The target is an HTH LytTR-type domain-containing protein from Bacteroidota. Its modelled binding site spans the N-terminal loop, a helical segment, and several strands with their adjoining loops.

Target sequence: MNIENFCTAEHGYLEFRFQRIKIPISQIIMLQADCNYTHVYLKDGKHYLFARTIKFFEYMLKEYNFERIHKTYMINCSHIRNYDSKSQNLILSDNLKATISRRRKCQLRGQISCLN

The starting design is a 94-residue minibinder that meets this site with its second and third helices.

Starting sequence: SEGARRLARFKSKADRFKKAVAEIKAAASTKQMKKQAKFLERQVNMLAKNIAGADPDNEDVVNNVEGQYIDVRYMLRLYVERYGLRHLLHKLRN

All structures and all effects on binding described here are computed predictions, and none has been measured in a laboratory. Each round mutates the binder and compares the variant with the reference, the best design up to that point.

Round 1 tests N64H+G67D in helix 3. Binder Asn64 rests against target Tyr37, Leu49, Phe50 and Ala51 and hydrogen-bonds to the backbone of Leu49 and Ala51, while the backbone of binder Gly67 hydrogen-bonds to target Gln19. The pair is predicted to be deleterious, and the binder cannot be placed reliably. Both replacements add bulk and may crowd the interface, but their effects are not separated.

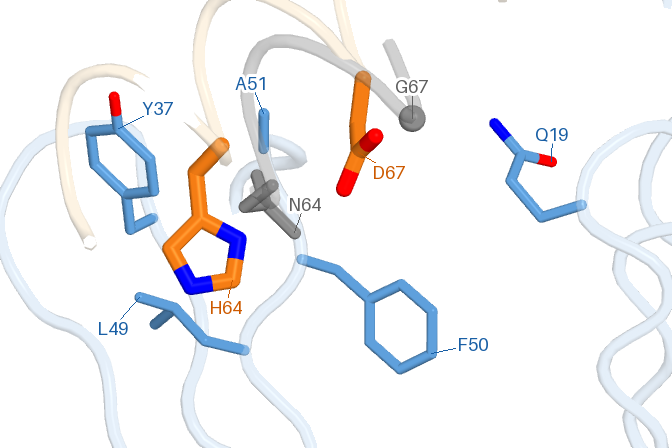
N64H+G67D is shown with old side chains in gray, new ones in orange, and target Gln19, Tyr37, Leu49, Phe50 and Ala51 in blue. Throughout, dashed lines are the polar contacts of just the one model drawn; the text goes by what most predictions agree on, which may be fewer bonds.

Round 2 makes N64K alone, replacing the same amide beside the target backbone. This mutation is predicted to be deleterious and leaves the binding geometry uncertain. A long, charged lysine probably fits poorly where the helix approaches the target so closely.

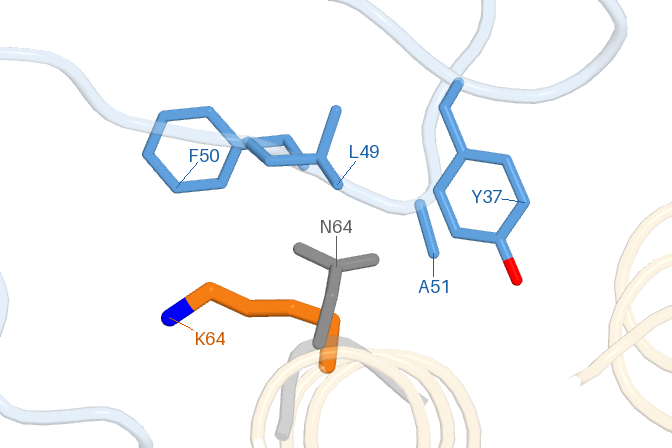
N64K appears with target Tyr37, Leu49, Phe50 and Ala51.

In round 3, I70L alters a helix 3 residue that lies against target Phe18. The predicted effect is deleterious, with no dependable model of the complex. Leucine matches isoleucine in size and is similarly hydrophobic, so the position of the side-chain branch may matter here.

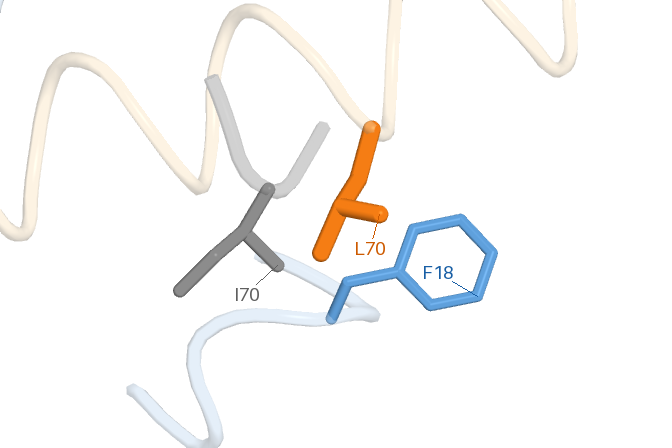
I70L is drawn beside target Phe18.

Round 4 introduces Q36L in helix 2, where the glutamine contacts target Ile3. It is predicted to be neutral and is not retained. The leucine contacts target Glu4 instead. Binder Arg82 gains a hydrogen bond to the backbone of target Met1, while binder Phe39 loses target Ile3, and these shifts may offset one another.

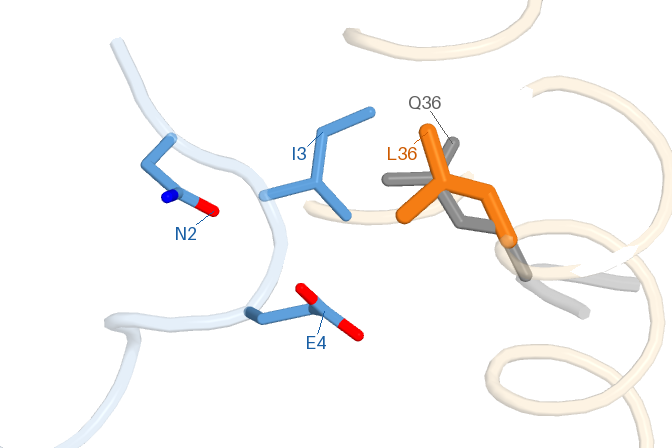
Q36L is shown with target Asn2, Ile3 and Glu4.

Round 5 tests G67M, giving a side chain to the glycine whose backbone bonds to target Gln19. The mutation is predicted to be deleterious, and no clear binding mode emerges. Glycine plausibly lets the helix come near enough for that bond, an approach a side chain could obstruct.

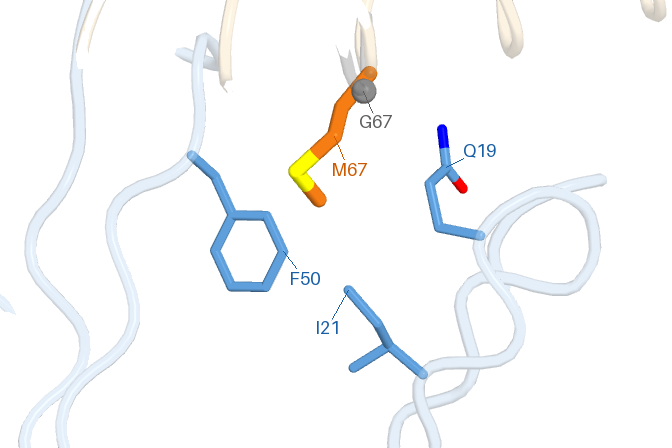
G67M appears with target Gln19, Ile21 and Phe50.

Round 6 combines K49R+D71E. Binder Lys49, in helix 2, only grazes target Asn36, whereas binder Asp71, in helix 3, contacts target Phe6 and Gln19 and hydrogen-bonds to the latter. The combination is predicted to be deleterious, and its contacts cannot be assigned. Both charges are preserved, so the extra length of glutamate may disturb the bond to Gln19, although that mutation is not tested alone.

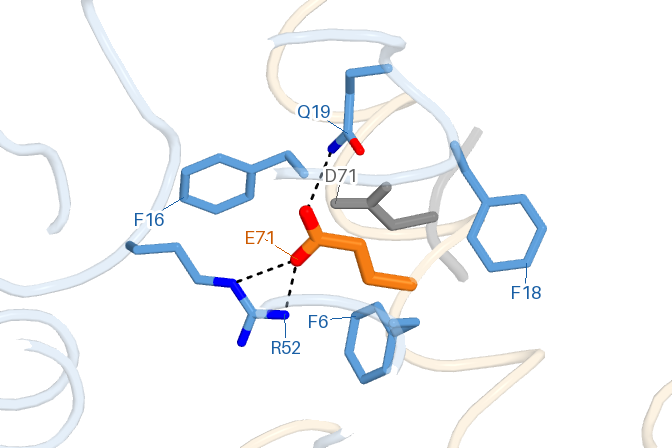
D71E is drawn among target Phe6, Phe16, Phe18, Gln19 and Arg52.

In round 7, M46W+G67S changes a helix 2 methionine that lightly touches target Ala51 and Arg52, together with the glycine next to target Gln19. The pair is predicted to be deleterious, with the binder's position unresolved. Even serine may be too large at position 67, though the bulky tryptophan could equally be responsible.

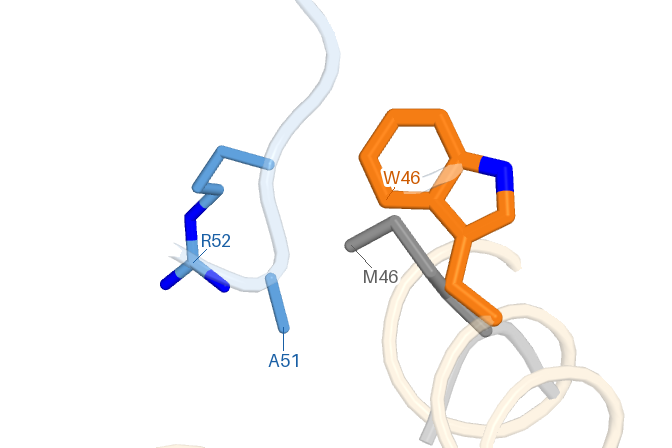
M46W is shown near target Ala51 and Arg52.

Round 8 tests K49R+D60M. Binder Lys49 has marginal contact with target Asn36, as does binder Asp60, in helix 3, with target Leu49. The pair is predicted to be beneficial, and both mutations enter the reference. Binder Arg49 holds no consistent contact, while Met60 lies against target His47 and Leu49. A flexible nonpolar chain probably suits this strand surface better than a carboxylate, although neither mutation's contribution is isolated.

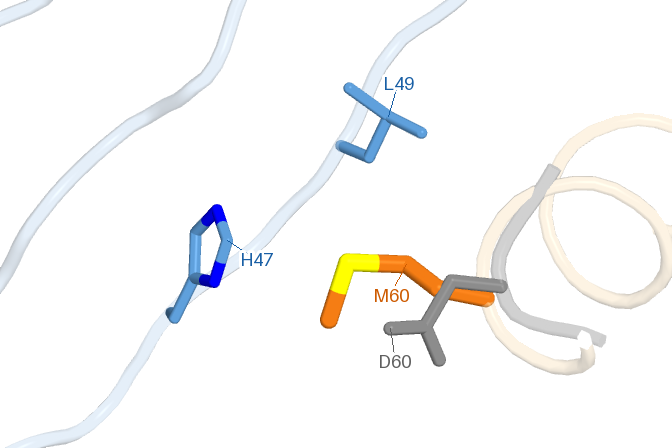
D60M appears beside target His47 and Leu49.

Round 9 makes F39V+N50S in helix 2. Binder Phe39 covers target Ile3, Glu4 and Phe6, and binder Asn50 skims target Asn36, Tyr37 and Ala51. The predicted effect is strongly deleterious, and no reliable complex is obtained. Valine may be too small to cover the N-terminal loop as the ring does, and the serine may add to the loss.

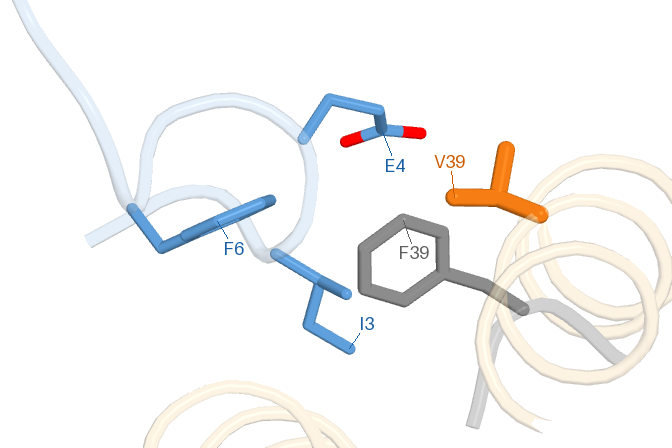
F39V is drawn with target Ile3, Glu4 and Phe6.

In round 10, F39R+L78Y replaces that same phenylalanine and a helix 3 leucine that contacts target Ile3 and Phe18. These mutations are predicted to be strongly deleterious, leaving the binder's placement in doubt. Each brings a polar group to a largely hydrophobic patch, and either could disrupt it.

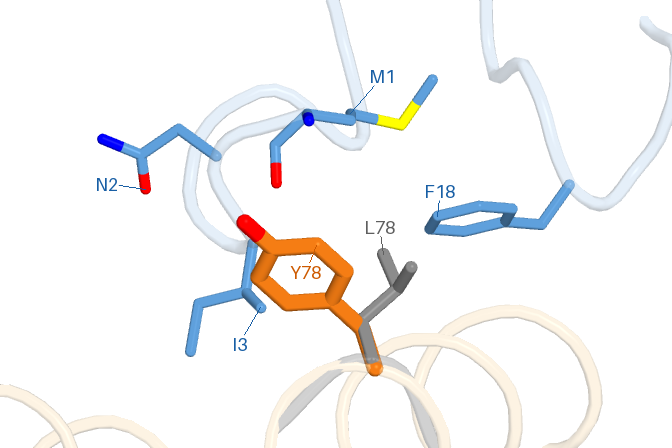
L78Y is shown with target Met1, Asn2, Ile3 and Phe18, with the variant superimposed on the earlier design's pose.

Round 11 pairs Q43M+M60L. Binder Gln43, in helix 2, hydrogen-bonds to target Arg52, and binder Met60 contacts target His47 and Leu49. The pair is predicted to be strongly deleterious and yields no trustworthy arrangement. Methionine cannot reproduce the glutamine's hydrogen bond, and leucine has less reach than methionine, so either change could explain the result.

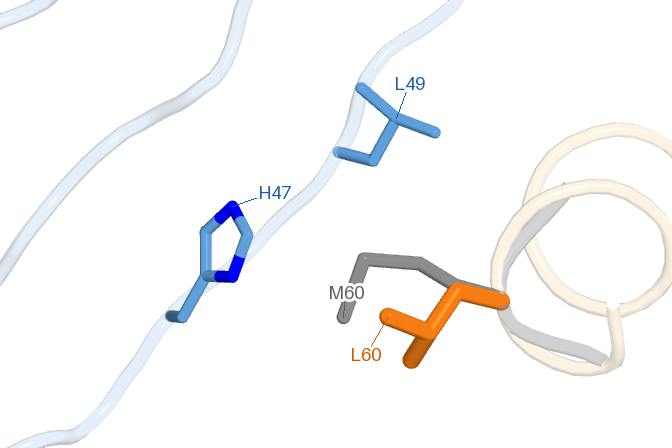
M60L appears with target His47 and Leu49, with the variant overlaid on the earlier design's pose.

Round 12 tests N50I+Q68I. Binder Asn50 sits at the fringe of target Asn36, Tyr37 and Ala51, and binder Gln68, in helix 3, brushes target Gln19 and Ala51. The combination is predicted to be deleterious. Both isoleucines contact target Ala51, and Ile68 also reaches target Arg52. Binder Asp71 gains a salt bridge to that arginine, and binder Leu78 meets target Met1. However, binder Phe39 loses target Phe6 and binder Asn64 loses target Tyr37, suggesting that the new contacts come at the expense of fit elsewhere.

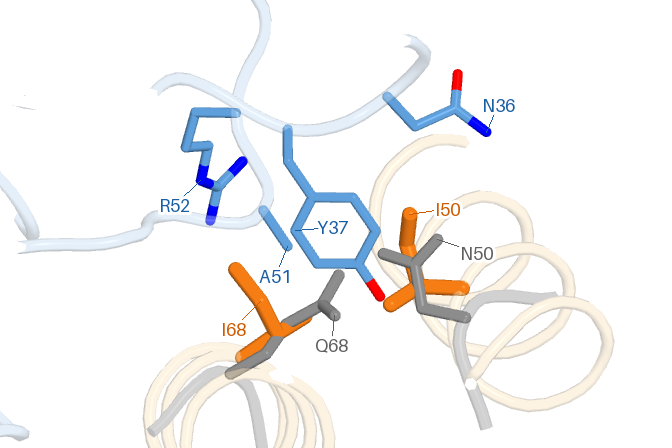
N50I+Q68I is drawn with target Asn36, Tyr37, Ala51 and Arg52.

In round 13, L40F changes a helix 2 leucine that rests on target Ile3. The mutation is predicted to be strongly deleterious, and the complex is poorly defined. Because the position stays hydrophobic, the ring's size or shape is the likely cause.

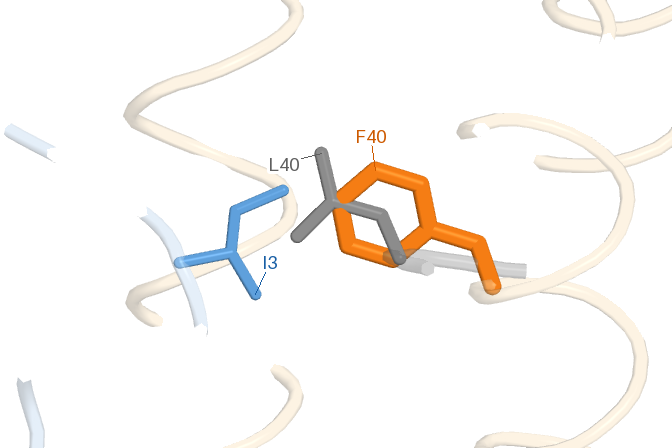
L40F is shown beside target Ile3.

Round 14 makes Y74G in helix 3, where the tyrosine leans against target Phe18. It is predicted to be beneficial and is carried forward. The glycine keeps only faint contact with Phe18, but binder Asn64, Gln68 and Ile70 gain packing against target Leu49, Ala51 and Gln19, respectively. Removing the ring may let the rest of the helix settle closer, outweighing glycine's usual cost to helix stability.

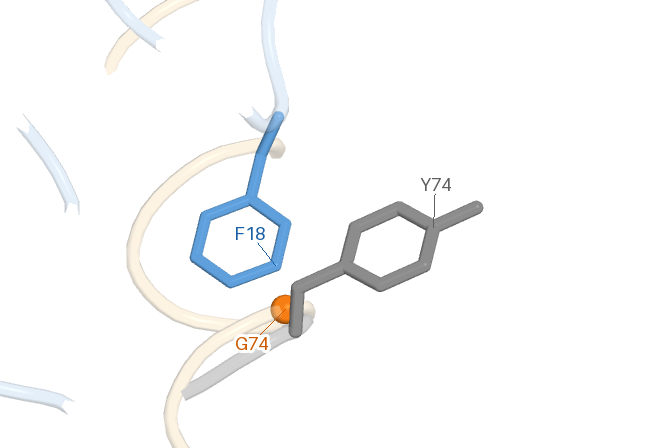
Y74G appears with target Phe18.

Round 15 introduces Q68Y at a glutamine that now sits against target Ala51. The predicted effect is deleterious. Tyrosine keeps that contact and adds target Arg52, so the contacts do not explain the decline. Isoleucine at this position also reaches Arg52 in a less favored variant.

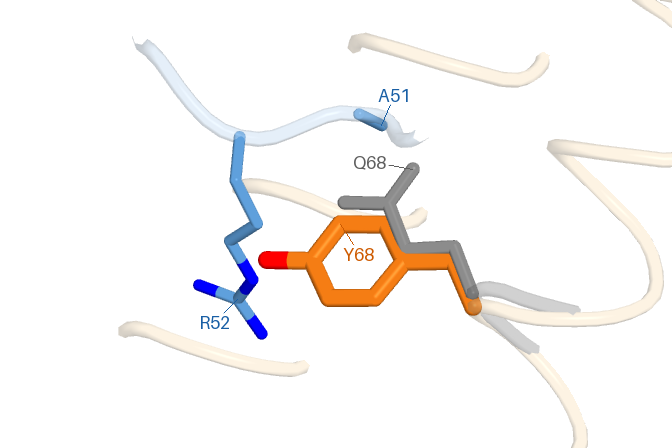
Q68Y is drawn near target Ala51 and Arg52.

Round 16 combines F39E+R82K. In the current reference, binder Phe39 contacts target Ile3 and Glu4, and binder Arg82, in helix 3, hydrogen-bonds to the backbone of target Met1. The pair is predicted to be strongly deleterious. Neither new residue maintains contact with the target. Glutamate gives up the ring's nonpolar surface and may also be repelled by target Glu4.

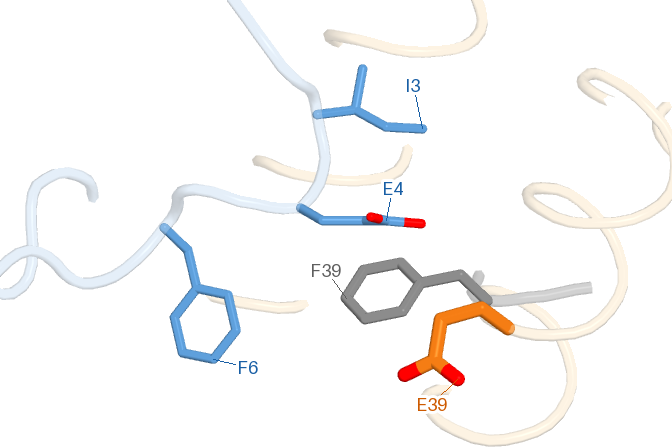
F39E is shown with target Ile3, Glu4 and Phe6.

In round 17, V65S alters a helix 3 valine in slight contact with target Tyr37. It is predicted to be strongly deleterious, with no well-defined bound position. So light a contact does not account for the size of the effect, and the valine may also support the binder's own hydrophobic packing.

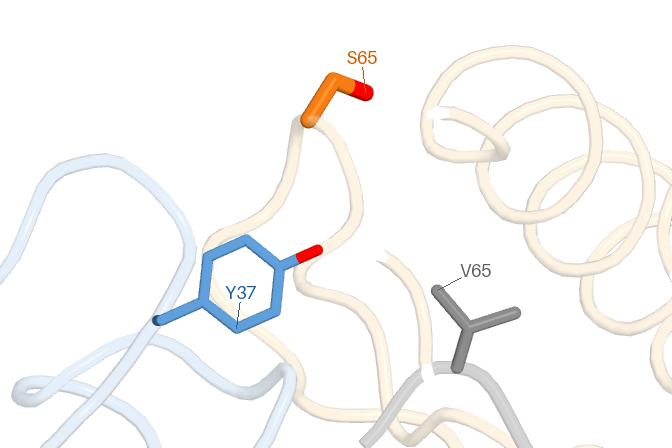
V65S appears beside target Tyr37, with the variant aligned to the earlier design's pose.

Round 18 tests R82K alone, replacing the arginine bonded to the backbone of target Met1. The mutation is predicted to be neutral, and the reference keeps arginine. Lysine only grazes Met1, so the hydrogen bond appears dispensable. This points to F39E as the main cause of the loss in round 16.

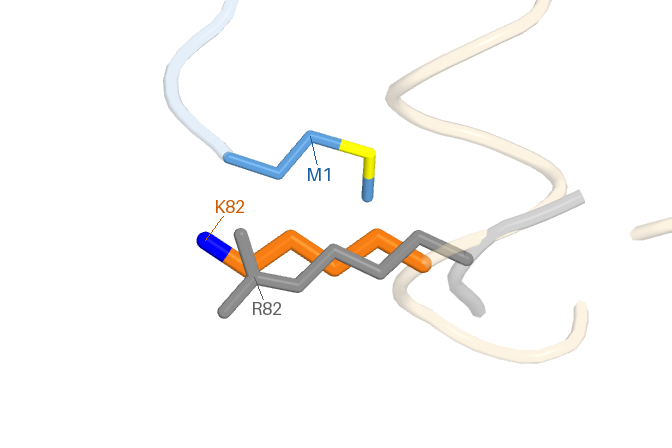
R82K is drawn with target Met1.

Round 19 makes N64A. Here the asparagine contacts target Tyr37, Leu49, Phe50 and Ala51 and hydrogen-bonds to the Ala51 backbone. The mutation is predicted to be strongly beneficial and is retained. Alanine gives up Ala51 but still fits against Tyr37, Leu49 and Phe50. Binder Asn50 gains a hydrogen bond to target Asn36, and binder Val65 now packs against target Tyr37. A small, helix-favoring side chain probably allows a closer fit, consistent with the poorer histidine and lysine variants.

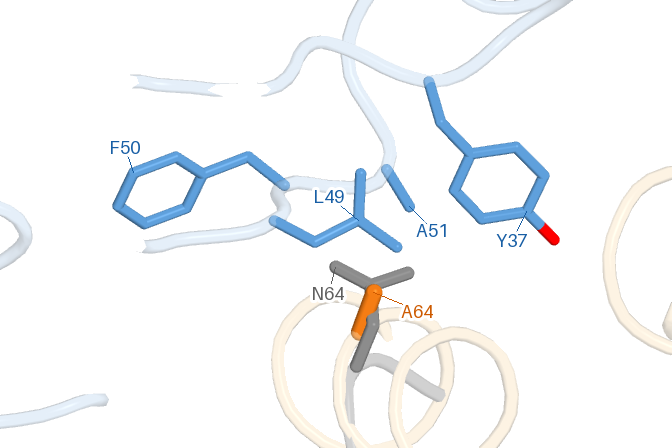
N64A is shown among target Tyr37, Leu49, Phe50 and Ala51.

The best design in the series carries K49R+D60M+N64A+Y74G. It ranks far above the starting design in the predictions, and its interface is modelled with confidence.

Final sequence: SEGARRLARFKSKADRFKKAVAEIKAAASTKQMKKQAKFLERQVNMLARNIAGADPDNEMVVNAVEGQYIDVRGMLRLYVERYGLRHLLHKLRN

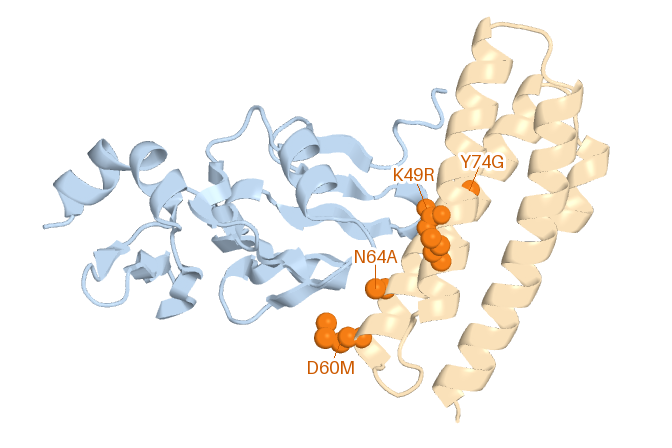
The whole final complex is shown with the target in pale blue, the binder in pale orange, and side chains that differ from the start as orange spheres.

The predictions favor a binder whose third helix lies close along the target. Binder position 64 suits a small alanine against target Tyr37, Leu49 and Phe50, and position 67 suits glycine, with its backbone bonded to target Gln19. Glycine is also preferred to tyrosine at position 74. Nonpolar side chains surround these small residues: binder Met60 meets target His47 and Leu49, binder Val61 and Val65 meet target Tyr37, and binder Ile70, Met75 and Leu78 cover the patch formed by target Met1, Ile3, Phe6 and Phe18. From helix 2, the favored residues against the target's N-terminal loop are an aromatic Phe39 and an aliphatic Leu40.

The preferred design also keeps polar side chains at binder Gln43, Asn50 and Asp71, which hydrogen-bond to target Arg52, Asn36 and Gln19, respectively. Binder positions 36 and 82 tolerate the single replacements tested. The predictions disfavor added bulk at binder positions 40, 64 and 67, serine at 65, tyrosine at 68, leucine at 70, and every tested combination that removes Phe39.